Designing a nanobody against a bacterial nucleoside diphosphate kinase regulator

How does a nanobody grip a surface where aromatic rings and aliphatic side chains lie alongside a lysine, an arginine and a proline-bearing loop? This site on the bacterial nucleoside diphosphate kinase regulator poses that problem: a binder has to cover nonpolar surface while leaving polar groups with partners or access to water. All structures and binding outcomes described here are computed, and none is measured.

Target sequence: MIKRKIYITEKDKVKLRNLFGKTLGMSNNDLKSMKELLEEIERAEVMTDENIDETVITMNSTFVVEDINTHKEYDYTIVYPEFADSSKNKISILAPVGTALLGYKVGDIVEWSVPAGKRKFRIKEMLYQPEAAVKSLNKVK

Starting nanobody: QVQLQESGGGLVQPGGSLRLSCAASGSSISDGTVGWYRQPPGKQREWVATIDSGGKTTYADSVKGRFAISRDNAKNTVYLQMNDLKPEDTAVYYCNAVVGLLESWGQGTQVTVSS

Backbone model:
């Protein structure tokens, strides 16, 4: 599979590597997702919090995806596993969909396979990126 | 993820009918695609029927004309009406919902068709 270039902050890379050292109690599906995520973060372009584009999906970012065929929109937040909450669309980074989205940007199209076939989604809008929020606070100072 | 709970399974004689329900909680399935799958004894899980968010239905050849999938978005529930049941319909029936990027499976409900 040809992978798109993705972006990650150094802070997120360090935290994700630390998570990989804590694999006790993980299911086989979570272990598979973790291995895939490790491959992604090792090949990712590493950016500082100051330099990462505000449209990149980082840990704890909230963003909108659009199903290309139905045009329905969904809000998601990518979180660490202890904060996952499907009722609030907080997706664990260890879930396959979380792994697939980290480091992509607004405008990117992501393919996702489900039992009924392949689905295509556009990353439509960034609602909240922690790194961008911090930059706004620093400008006030 | 939506949490799914199947119900309505049981023991029924050949030629009989059952209606399975897949009740969703945690969030709405109205934008989702919902499918029924079944696992016969000693066999792999197989697709039975699908209903998309627009109400379009599709069926496996083995159940066409006997089974009908429907949805009631106000009750956040999808149904499988099973008519003219045959011994080969004996299986655990599972509901699957895909809403946006999130997929969920239910725990399953047993259907047994026997004299």
């Amino acid at each position: 599979m040809i992978k798109r270039k993705i972006y990650i902050t150094e802070k997120d890379k360090v935290k994700l590597r630390n998570l990989f050292g804590k694999t006790l109690g993980m299911s086989n599906n979570d272990l598979k997702s973790m291995k895939e995520l490790l491959e992604e973060i090792e090949r990712a372009e590493v950016m500082t919090d100051e330099n990462i584009d505000e449209t990149v999906i980082t840990m704890n970012s909230t963003f909108v995806v659009e199903d290309i065929n139905t045009h329905k929109e969904y809000d998601y937040t990518i979180v660490y596993p202890e904060f996952a909450d499907s009722s609030k669309n907080k997706i664990s980074i260890l879930a396959p969909v979380g792994t697939a989205l980290l480091g992509y940007k607004v405008g990117d199209i992501v393919e996702w396979s489900v039992p009924a076939g392949k689905r295509k989604f556009r990353i439509k809008e960034m609602l909240y990126q922690p790194e961008a929020a911090v930059k706004s606070l620093n400008k006030v100072k | 993820q939506v949490q799914l709970q199947e119900s309505g399974g049981g023991l029924v004689q050949p030629g009989g009918s059952l209606r399975l329900s897949c009740a969703a909680s945690g969030s709405s399935i109205s934008d989702g695609t919902v499918g029924w799958y079944r696992q016969p004894p000693g066999k792999q899980r197989e697709w039975v029927a699908t209903i998309d968010s627009g109400g379009k239905t599709t069926y496996a050849d083995s159940v066409k004309g006997r089974f009908a999938i429907s949805r009631d978005n106000a009750k956040n529930t999808v149904y499988l009406q099973m008519n003219d049941l045959k011994p080969e319909d004996t299986a655990v029936y599972y509901c699957n919902a895909v809403v946006g990027l999130l997929e969920s499976w239910g725990q399953g409900t047993q259907v047994t068709v026997s004299s």

Residues are numbered sequentially along each chain, not by an antibody scheme. Each variant is built from and compared with the template, the best design so far, which at first is the starting nanobody.

What happens when V99->S and L102->I are made together in CDR3? The variant comes out behind in the prediction. In the template, binder V99 only grazes target Y74 and Y76, while binder L102 rests against target Y76 and I91. The variant cannot be placed reliably on the target, so its contacts are unknown. Serine adds polarity and isoleucine moves a branch closer to the backbone, and either could be responsible.

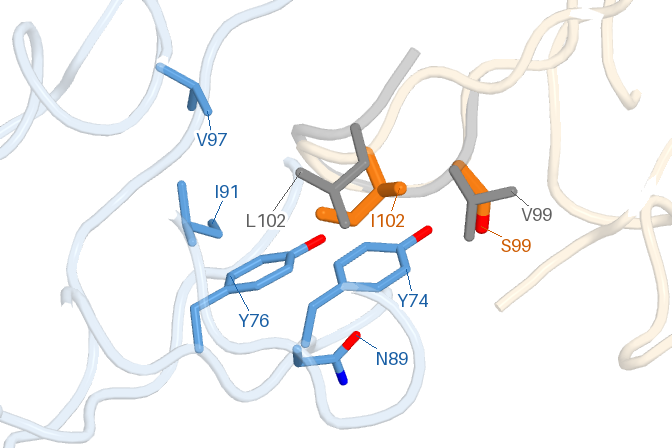
V99->S and L102->I near target Y74, Y76 and I91, with old side chains in gray, new ones in orange and target residues in blue. Dashes in these pictures mark polar contacts in a single prediction; a bond that most other predictions lack is treated as absent in the text.

How does L102->K fare by itself? It is inferior by the score. The leucine that lies against target Y76 and I91 gives way to a charged side chain, and no dependable binding geometry emerges. A likely reason is that these neighbors offer little to repay the cost of stripping water from a lysine.

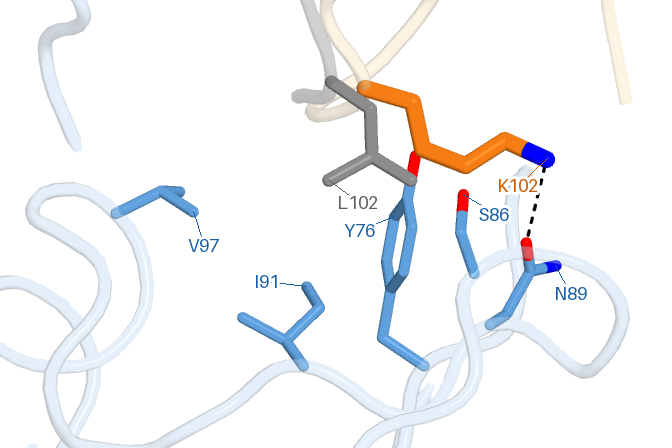
L102->K with target Y76, N89, I91 and V97.

What about pairing G26->Q in CDR1 with L102->I? This pair comes out behind the template in the prediction. Binder G26 has only a glancing contact with target S87, whereas L102 sits against target Y76 and I91, and the variant's placement is uncertain. Both variants containing isoleucine lose ground, which casts suspicion on its shape, but neither tests that edit alone.

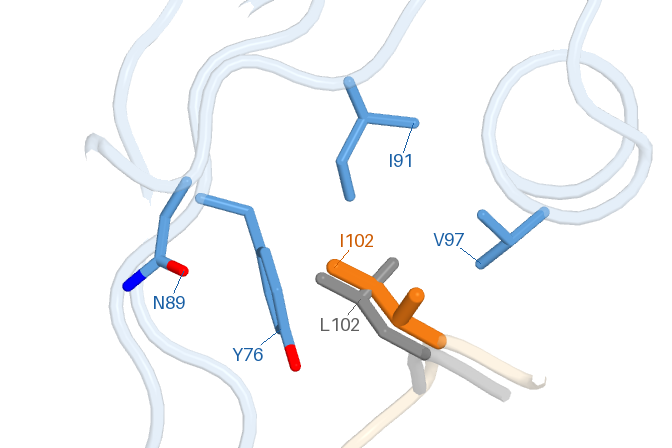
L102->I with target Y76, I91 and V97.

What do D31->T in CDR1 and L101->F in CDR3 do together? By the score, the result is inferior. Binder D31 forms a salt bridge with target K72. Binder L101 nestles in a pocket of target V65, Y76, V97, L101, W112 and F121, and makes a backbone hydrogen bond to Y76. The variant has no trustworthy pose. Threonine gives up the charge and phenylalanine may crowd the pocket, but their effects cannot be separated.

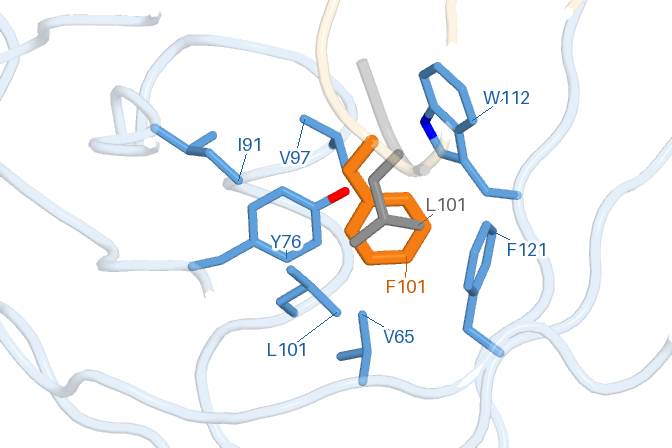
Binder L101->F among target V65, Y76, V97, W112 and F121.

Does G26->K alter the picture? It comes out about level in the prediction, and the template stays. Lysine, like the glycine it replaces, merely brushes target S87. This CDR1 position appears too peripheral for the added length and charge to matter.

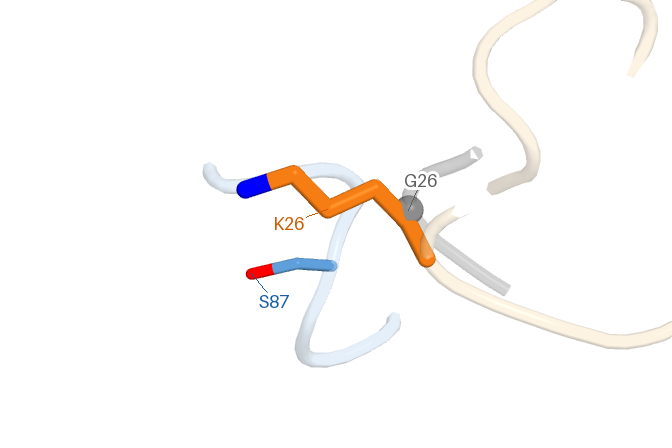
G26->K beside target S87.

What follows from L101->M in the binder? This variant comes out ahead in the prediction and becomes the template. Methionine keeps the leucine's contacts with target V65, Y76, V97, L101, W112 and F121, along with the backbone hydrogen bond to Y76. It adds a backbone hydrogen bond to target W112, and neighboring binder L102 now reaches target V97. A flexible, unbranched side chain plausibly lets the loop settle more closely while keeping the pocket's contents nonpolar.

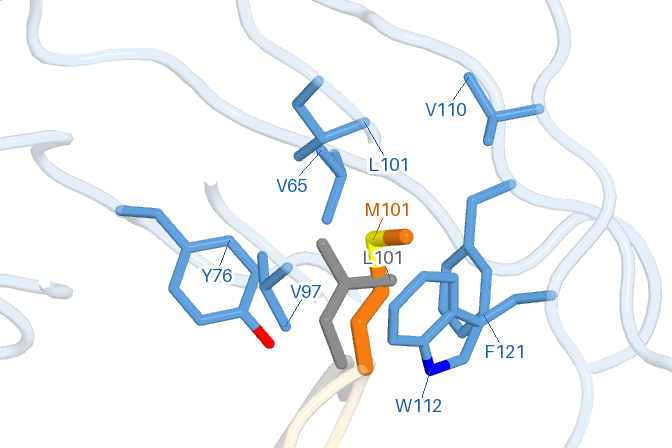
Binder L101->M among target V65, Y76, V97, L101, W112 and F121.

How does T50->I in CDR2 compare? The score is about the same, so the edit is not carried forward. Threonine has no consistent partner on the target, while isoleucine meets target A116. Elsewhere, binder V99 loses its packing against target Y74. The gain and the loss may offset each other.

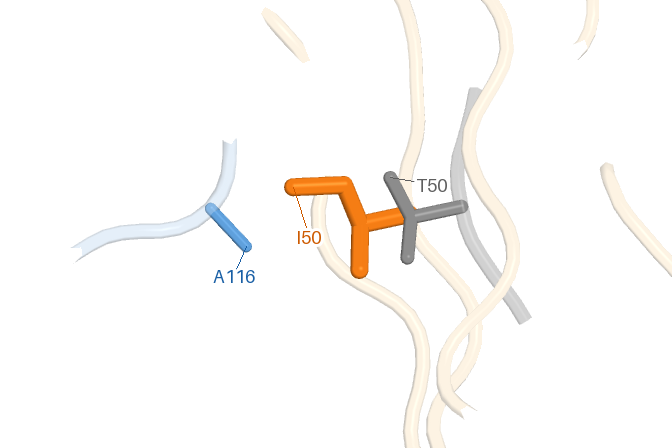
T50->I beside target A116.

What does G26->K do now that the template carries M101? Again the prediction is roughly a tie, and glycine stays. Binder G26 skims target S86 and S87, and the lysine finds no lasting contact at all. That fits a position contributing little to the interface.

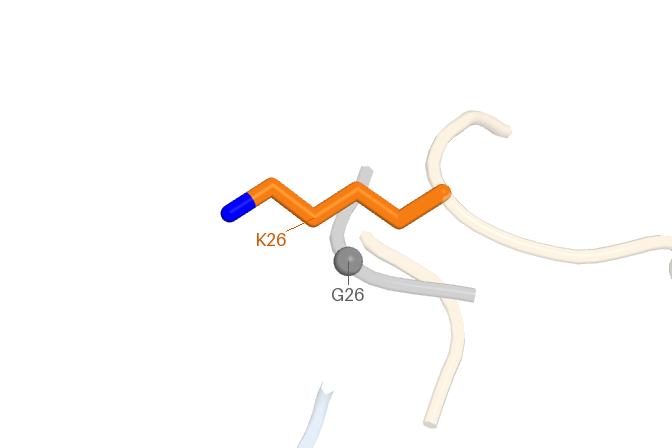
G26->K, with no target residue near enough to be drawn.

What is the effect of G100->Q in CDR3? The variant falls far behind in the prediction. Binder G100 makes only light contact with target Y74, Y76, R119 and F121, and with glutamine there the complex cannot be modelled with confidence. There may be no room for a side chain, or the loop may need backbone angles that glycine adopts most easily. Light contact does not always mean that a position is free to change.

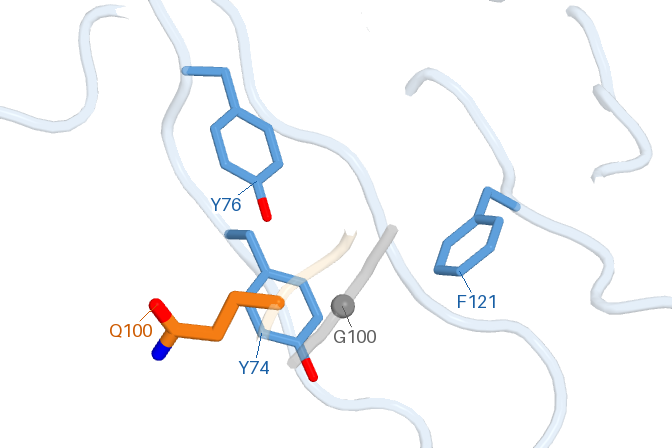
G100->Q with target Y74, Y76 and F121.

Where does M101->F leave the design? It is far inferior by the score. Methionine occupies the nonpolar pocket and makes backbone hydrogen bonds to target Y76 and W112, whereas the phenylalanine variant has no reliable placement. This time the ring is tested alone, so the loss belongs to it. Being hydrophobic is evidently not enough, and the ring is probably too wide or rigid for the space.

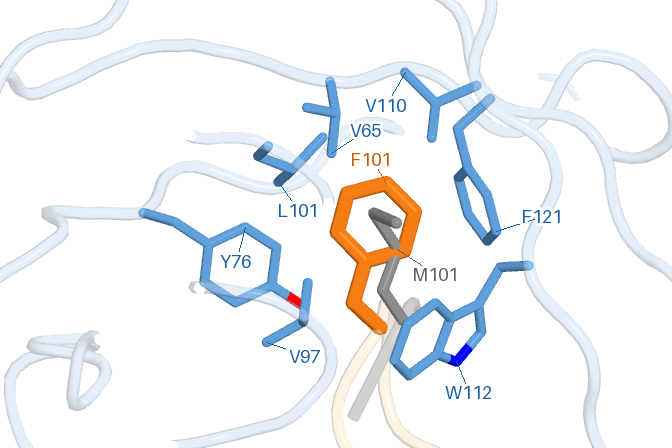
M101->F among target V65, Y76, V97, W112 and F121.

What comes of E103->D, which shortens an acidic side chain in CDR3? The variant is superior by the score and takes over as the template. Aspartate lies against target P115, just as glutamate does. Binder N96 now meets P115 too, while binder V99 gives up its packing on target Y74. Since the charge is unchanged, the benefit may come from a closer fit around the proline, though the contacts do not settle this.

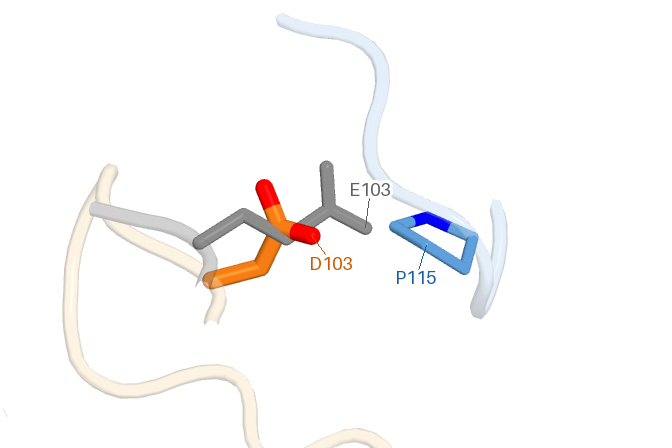
E103->D beside target P115.

With D103 in place, what does the reversal M101->L do? It comes out far behind in the prediction. Leucine still touches target V65, Y76, V97 and F121 and keeps the backbone hydrogen bond to Y76. However, it loses the packing against target L101 and W112 and the hydrogen bond to W112. Binder L102 also parts from target V97, and binder T33 loses a hydrogen bond to target R119. These wider losses suggest that methionine helps seat more of the nanobody than its own side chain.

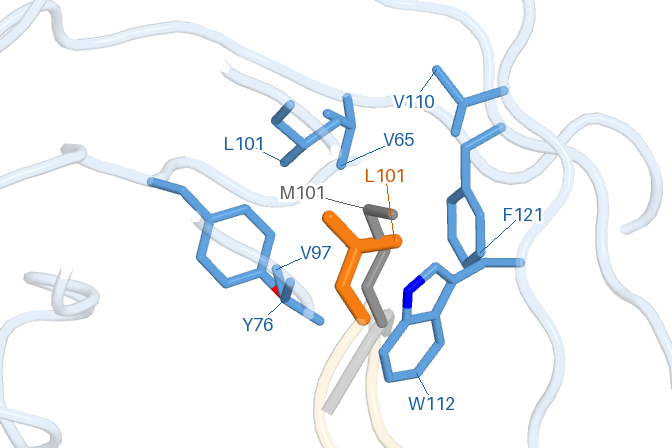
M101->L among target V65, Y76, V97, L101, W112 and F121.

How do V98->A and L102->F perform as a pair in CDR3? They come out ahead in the prediction, and both enter the template. The smaller alanine retains contact with target V114, and phenylalanine takes over the leucine's contacts with target Y76, I91 and V97. Binder D103 gains contact with target V114, while binder M101 loses touch with target V65. The ring may cover its patch more fully, and alanine may allow a closer approach, but neither edit can be credited alone.

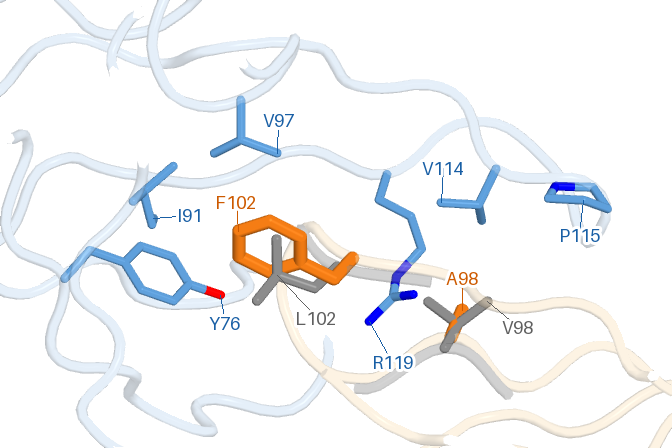
V98->A and L102->F with target Y76, I91, V97, V114 and P115.

What happens with N96->L near the base of CDR3? The score marks it as far inferior. Leucine touches target P115 as asparagine does, but binder D103 loses its own contact with that proline. The bulkier, nonpolar residue may disturb the local arrangement, although this change in contacts hardly explains so large a drop.

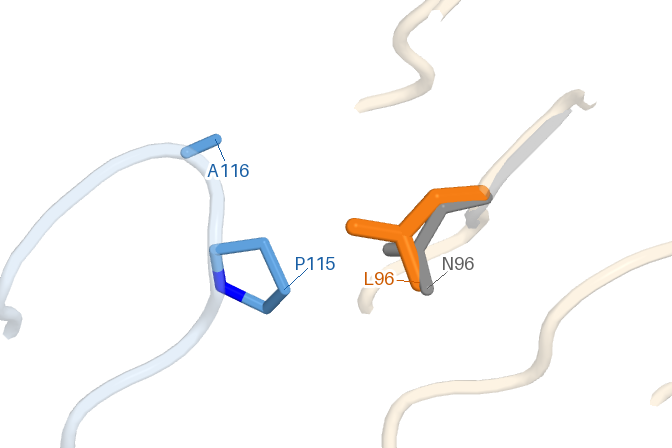
N96->L beside target P115 and A116.

Does adding a hydroxyl through F102->Y make a difference? The variant comes out behind in the prediction, so phenylalanine stays. Both rings lie against target Y76, I91 and V97, and the contacts therefore do not account for the result. One possibility is that the hydroxyl is costly to bury here, which would agree with the outcome for lysine.

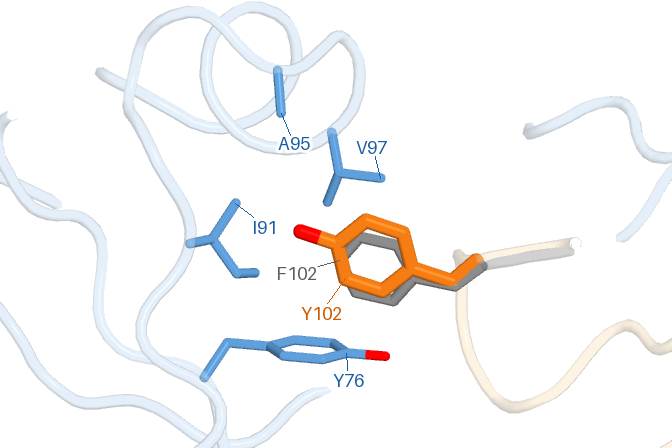
F102->Y with target Y76, I91, A95 and V97.

How does G100->L turn out? It is far inferior by the score, and the template keeps its glycine. That glycine sits lightly against target Y74, Y76, R119 and F121, while the leucine variant yields no credible pose. A nonpolar replacement thus suffers much as polar glutamine does, pointing to limited space or backbone geometry more than polarity.

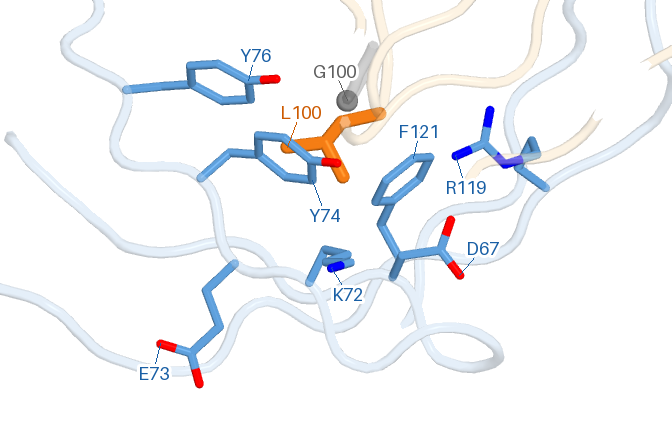
G100->L, laid onto the template's pose, with target Y74, Y76, R119 and F121.

The best design overall carries V98->A, L101->M, L102->F and E103->D, all in CDR3. It comes out far ahead of the starting nanobody in the prediction, and its interface is modelled with moderate confidence.

Final sequence: QVQLQESGGGLVQPGGSLRLSCAASGSSISDGTVGWYRQPPGKQREWVATIDSGGKTTYADSVKGRFAISRDNAKNTVYLQMNDLKPEDTAVYYCNAAVGMFDSWGQGTQVTVSS

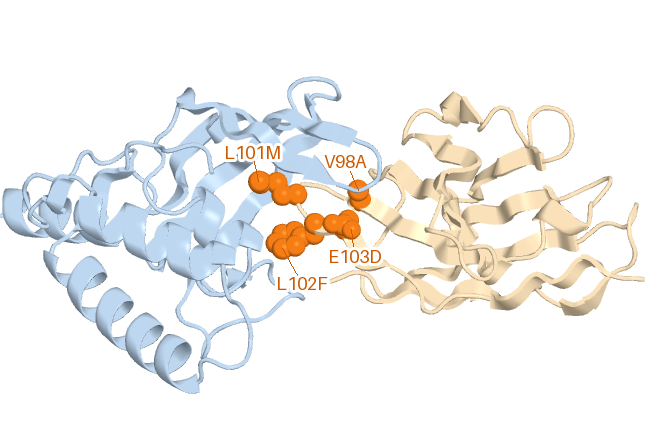
The whole final complex, with the target in pale blue, the binder in pale orange and the side chains that differ from the start as orange spheres.

What, then, does this target want from a binder? The predictions favor an interface carried by CDR3. At its center is a flexible, nonpolar methionine at binder position 101, lying among target Y76, V97, L101, W112 and F121, with backbone hydrogen bonds to Y76 and W112. Beside it they favor glycine at 100 and a nonpolar side chain at 102 against target Y76, I91 and V97. The best combination tried pairs phenylalanine there with a small alanine at 98, against target V114.

Around target P115, the predictions prefer the short polar side chains of binder N96 and D103, joined by framework Y37 and W105. Binder D31 keeps its salt bridge to target K72 and binder Q1 its hydrogen bond to target S86, though none of these supporting contacts outside CDR3 is tested alone. Lysine at binder position 26 and isoleucine at 50 make little difference. The predictions argue against adding a bulky side chain at 100, using phenylalanine or leucine at 101, placing a charge or hydroxyl at 102, and putting leucine at 96.